User: The target is an XRE-family HTH transcriptional regulator from Methylobacteriaceae, or possibly one domain of it: MTPDDFKAWRLALGFSQQEAADRLGVSRGSVENYERGHRREDHRPVEIPLPIERSCQAVALEEADKRGDVKLLTGELKARVLRMSELLRERKVKA

The starting binder is a nanobody: QVQLQESGGGLVQPGGSLRLSCAASGTSFSSNYLGWYRQAPGKERELVASILSDGTKRYAESVEGRFTISRDNVKNTLYLQMNSLKPEDTAMYYCRDIDGDSWGQGTQVTVSS

Where do they meet?

Expert: The site spans the target's helical R10, L11 and A12, the G14–S16 loop, E19 and R28, and a patch from K66 to K71. Numbering is sequential along each chain, not an antibody scheme. All structures and binding outcomes here are predicted, not measured.

User: Y33F with D99E: keep or toss, binding-wise?

Expert: Keep; predicted binding improves. In CDR1, F33 lacks tyrosine's hydroxyl, still rests on target L11 and also touches G14. In CDR3, the longer E99 retains the salt bridge to target R10. Either substitution could be responsible, and both carry forward.

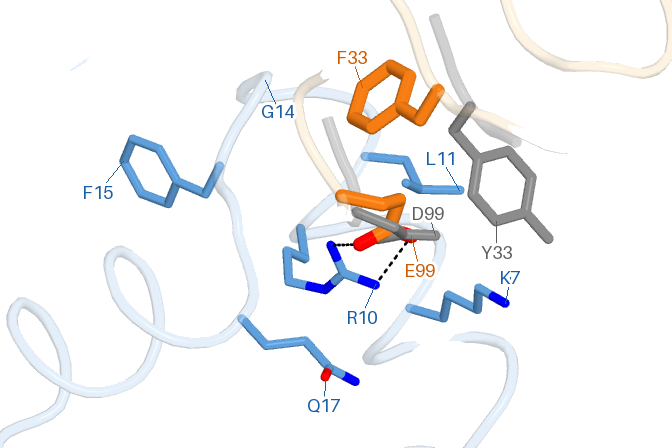
Y33F and D99E near target R10, L11 and G14, with old side chains gray, new ones orange and target residues blue. Throughout, dashed lines are the polar contacts of just the one model drawn; the description keeps to bonds found in a majority of the models.

User: Should I expect L52R to boost binding?

Expert: No, expect a steep decline. L52 in CDR2 lies against target L11, and with arginine no reliable complex emerges. A long, charged side chain probably suits that hydrophobic contact poorly.

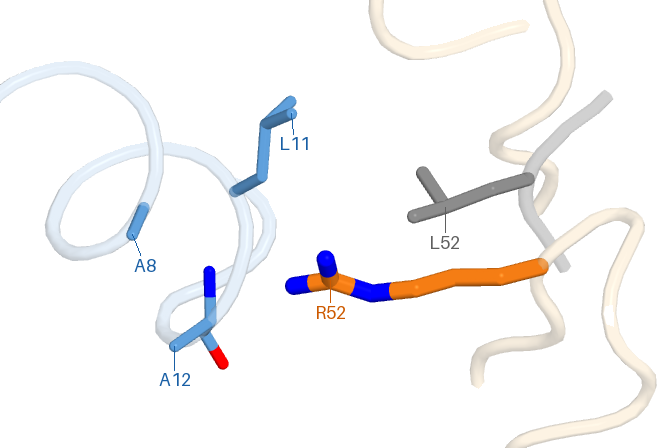
L52R near target A8, L11 and A12.

User: Do L52F and R96K together reduce affinity?

Expert: Yes, predicted affinity falls sharply, and the binder's placement becomes uncertain. Phenylalanine may be too bulky against target L11, or lysine may poorly reproduce the salt bridge from CDR3's R96 to target E19. The effects cannot be separated.

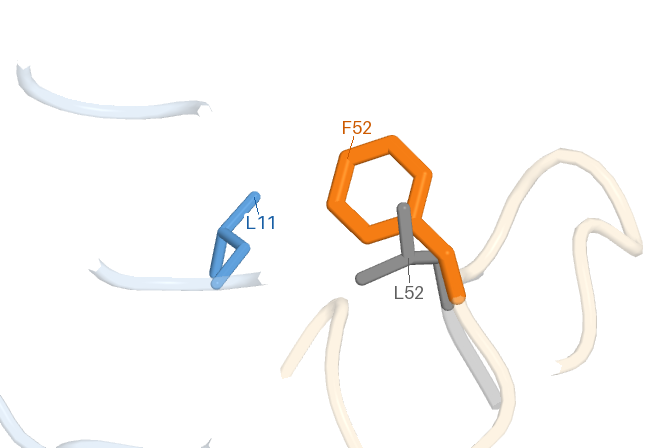
L52F near target L11, with the variant laid onto the earlier design's pose.

User: I was wondering whether F33Y, I98S and E99D make this a weaker binder.

Expert: Yes, far weaker in the prediction, with no dependable pose. Positions 33 and 99 revert to starting residues that contact target L11 and R10. That casts suspicion on I98S, which shrinks a hydrophobic CDR3 side chain lying against target S16.

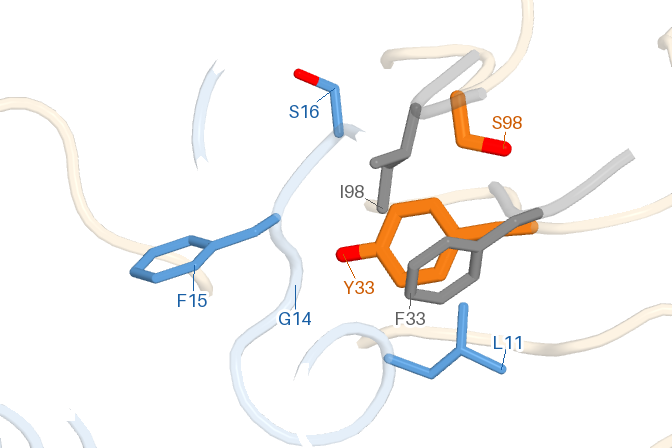
F33Y and I98S near target L11 and G14–S16, with the variant laid onto the earlier design's pose.

User: Say we engineered in F33N. Gain, loss, or no real change?

Expert: A large predicted gain. N33 touches target L11 but releases G14. Binder R96 gains a hydrogen bond to G14's backbone, I98 settles against L11 and G14, and binder D101 no longer sits near the like-charged target E19. The smaller residue may let CDR3 seat better. This becomes the best design so far.

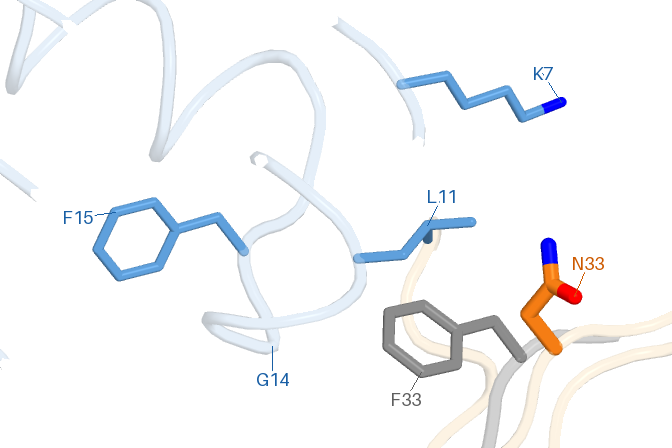
F33N near target K7, L11, G14 and F15.

User: Does combining R58Q, Y59F and G100K favour binding or disfavour it?

Expert: Favours it, by prediction. In CDR2, Q58 hydrogen-bonds to the backbone of target L11, whereas arginine leaned on A12. F59 keeps its backbone hydrogen bond to target K71. G100 grazed target S16, while K100 has no lasting contact. Binder D101 now meets S16 but loses its salt bridge to target R28, and I98 loosens from L11 and G14. The new hydrogen bond may help, but no substitution is isolated. All three carry forward.

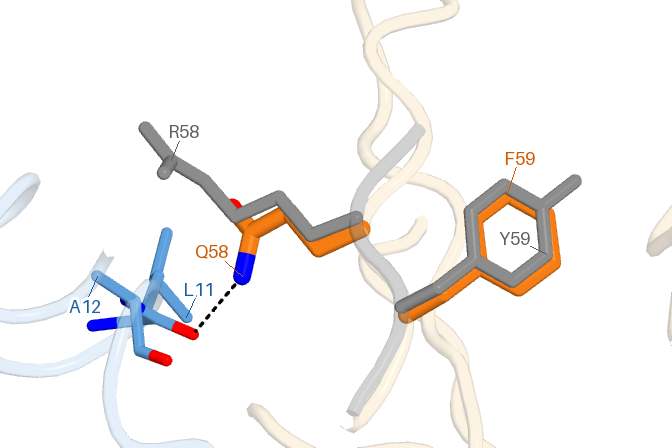
R58Q and Y59F near target L11 and A12.

User: N33W: keep or toss?

Expert: Toss; predicted binding worsens greatly. Asparagine fits against target L11, while tryptophan leaves no convincing complex. Its large ring system probably crowds this spot.

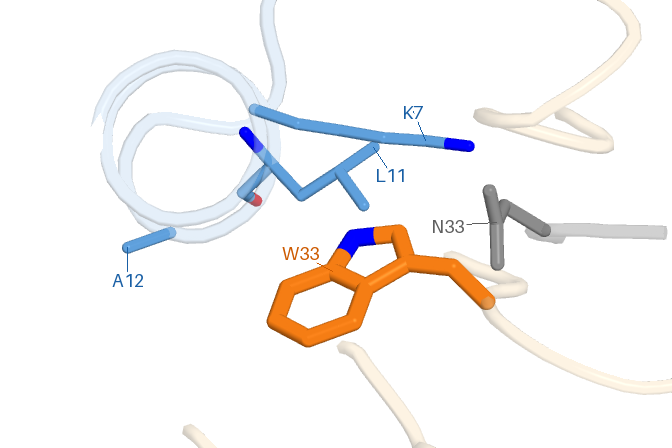
N33W near target K7, L11 and A12.

User: Should I expect S28T with F29L to boost binding?

Expert: No, expect essentially no change. Neither CDR1 position holds a target contact before or after, so the best design so far stands.

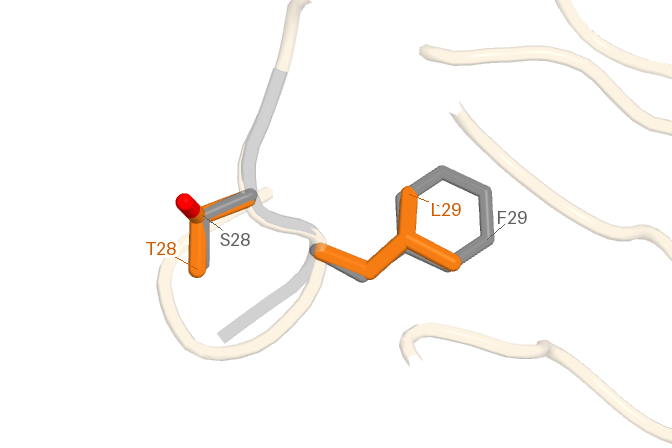
S28T and F29L, with no target residue close enough to draw.

User: Do L52E, E99Y and D101G reduce affinity?

Expert: Yes, computed affinity drops steeply, with no trustworthy pose. They put a charge by target L11, remove the acid paired with R10, and delete the side chain that hydrogen-bonds and packs with S16. Any of these could contribute.

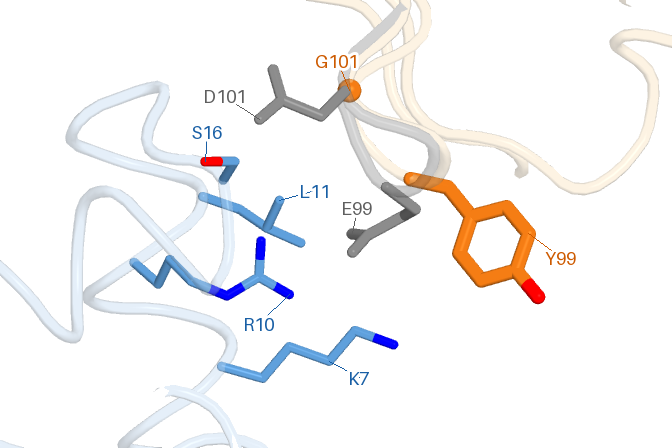
E99Y and D101G near target K7, R10, L11 and S16, with the variant laid onto the earlier design's pose.

User: Does F29L alone make a weaker binder?

Expert: Not weaker, just about equivalent in the model. Neither phenylalanine nor leucine engages the target here, and F29 stays.

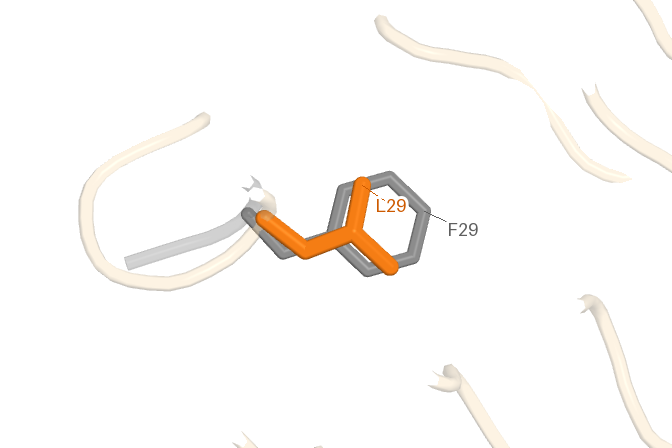
F29L, with no target residue close enough to draw.

User: Say we introduced L34T. Gain, loss, or no real change?

Expert: No real change is predicted. Although it neighbours N33 in CDR1, position 34 makes no persistent target contact with either side chain. L34 stays.

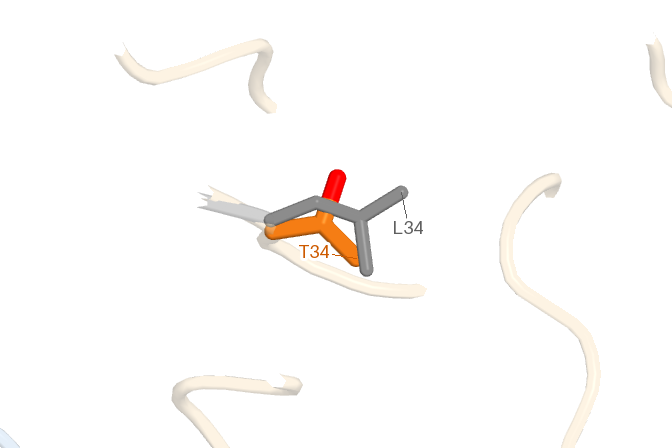
L34T, with no target residue close enough to draw.

User: Do N33F, L34V and E99D favour binding or disfavour it?

Expert: They strongly disfavour it in the prediction. F33 adds target G14 to its L11 contact, position 34 remains uninvolved, and the shorter D99 loses the salt bridge to target R10. Binder I98 replaces D101 against target S16. Restoring the ring and losing the bridge are both plausible causes, though aspartate does reach R10 in the starting design.

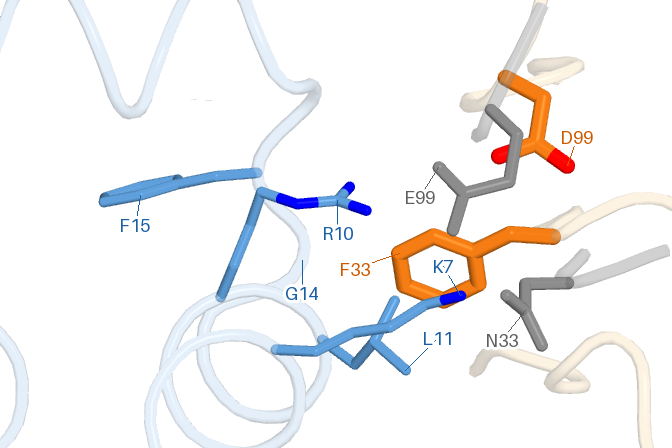
N33F and E99D near target R10, L11 and G14.

User: I98Q: keep or toss?

Expert: Toss; predicted binding is much worse, with no clear pose. I98 only brushes target R10, L11, F15 and S16, so its contacts hardly explain such a loss. Its branched, nonpolar shape may fill a gap or support CDR3.

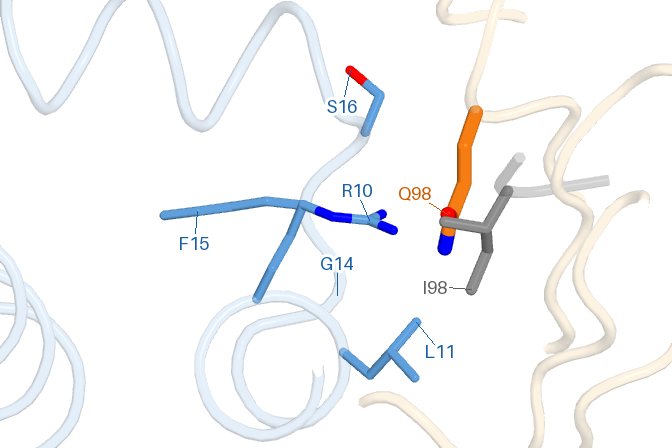
I98Q near target R10, L11 and G14–S16.

User: Should I expect N33D, Q58N and E99D to boost binding?

Expert: No, expect a large decline and no reliable docking. D33 brings charge beside target L11, while N58 and D99 shorten the side chains that reach L11's backbone and R10. Each looks conservative, and which matters most is unresolved.

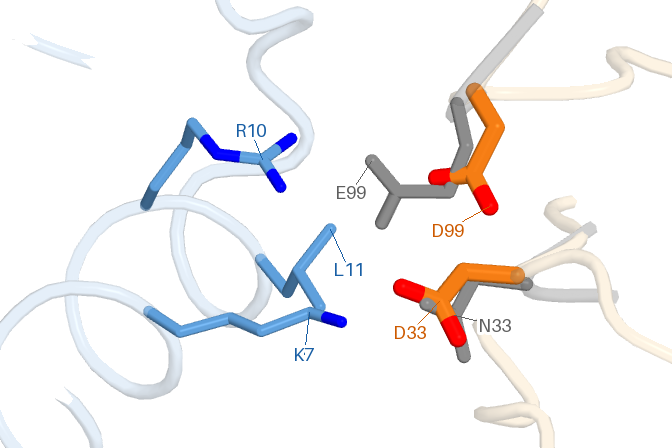
E99D and N33D near target K7, R10 and L11.

User: Does S28T with L34T reduce affinity?

Expert: No, predicted affinity seems steady. Both positions remain without stable target contacts, and neither substitution is adopted.

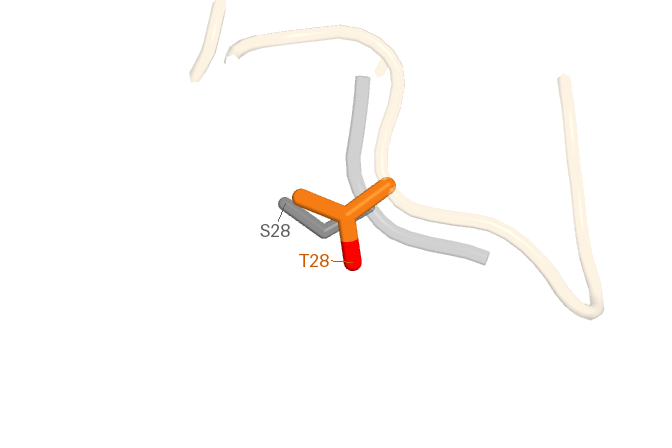
S28T, with no target residue close enough to draw.

User: I was wondering whether F59Q weakens the binder.

Expert: Not weaker, just comparable by prediction. The hydrogen bond to target K71 survives, presumably because it uses the binder's backbone, which any side chain can leave available. Binder Q58 also picks up target A12, without evident benefit. F59 stays.

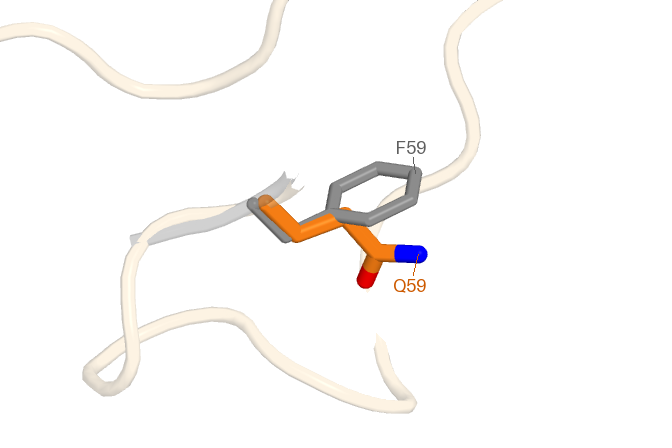
F59Q, with no target residue close enough to draw.

User: Say we put in I98D. Gain, loss, or no real change?

Expert: A large predicted loss, leaving the pose unresolved. A short acid replaces isoleucine's light contacts with target R10, L11, F15 and S16. Since neutral glutamine also fares badly, losing the nonpolar side chain seems a likelier cause than charge alone.

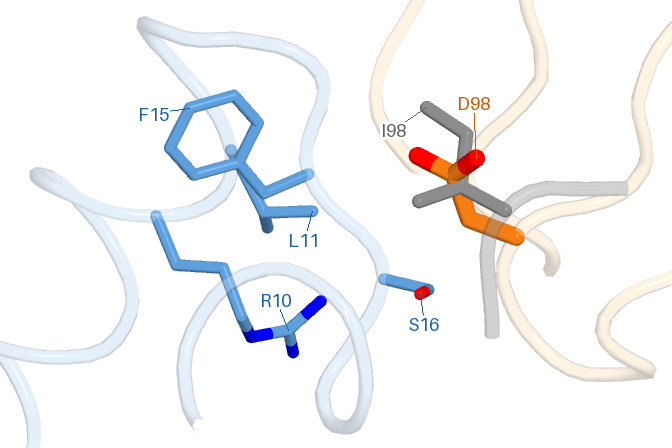
I98D near target R10, L11, F15 and S16, with the variant laid onto the earlier design's pose.

User: Which design is best overall?

Expert: The one carrying Y33N, R58Q, Y59F, D99E and G100K. It has a confidently modelled interface and is predicted to bind far better than the start.

Its sequence is: QVQLQESGGGLVQPGGSLRLSCAASGTSFSSNNLGWYRQAPGKERELVASILSDGTKQFAESVEGRFTISRDNVKNTLYLQMNSLKPEDTAMYYCRDIEKDSWGQGTQVTVSS

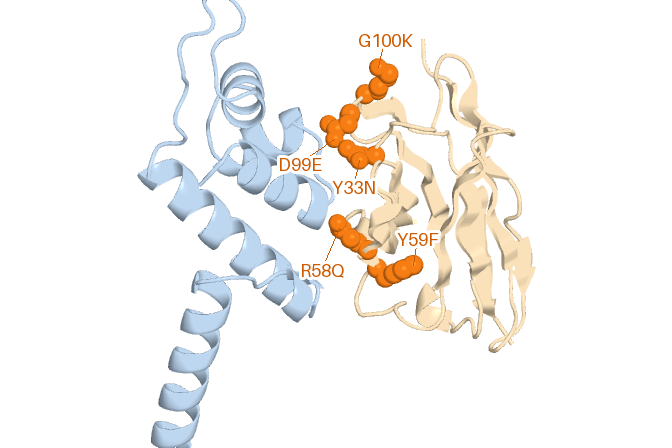
The final complex, target pale blue and binder pale orange, with side chains that differ from the start as orange spheres.

User: What does this target want from a binder?

Expert: Around target L11, the predictions favour a compact, neutral asparagine at binder position 33, leucine at 52, and Q58 hydrogen-bonding to the backbone, though Q58's benefit is not isolated. They favour keeping the nonpolar I98 despite its light contacts.

Polar partners surround that centre. Binder E99 pairs with target R10, R96 pairs with E19 and hydrogen-bonds to G14 and S16, and D101 also bonds to S16. In the framework, Y37 and L47 meet target G14, E44 pairs with K66, and E61 and E64 pair with K71, although E61 also lies near the like-charged D69. These framework positions are never varied, so their importance is untested.

Positions 28, 29, 34 and 59 tolerate the substitutions tried alone or among themselves. The predictions argue against aromatic bulk at 33, arginine at 52 and polar residues at 98. Other replacements at 52, acid at 33, shortening Q58 or E99, and replacing R96 or D101 also warrant caution, though that evidence comes only from combined substitutions.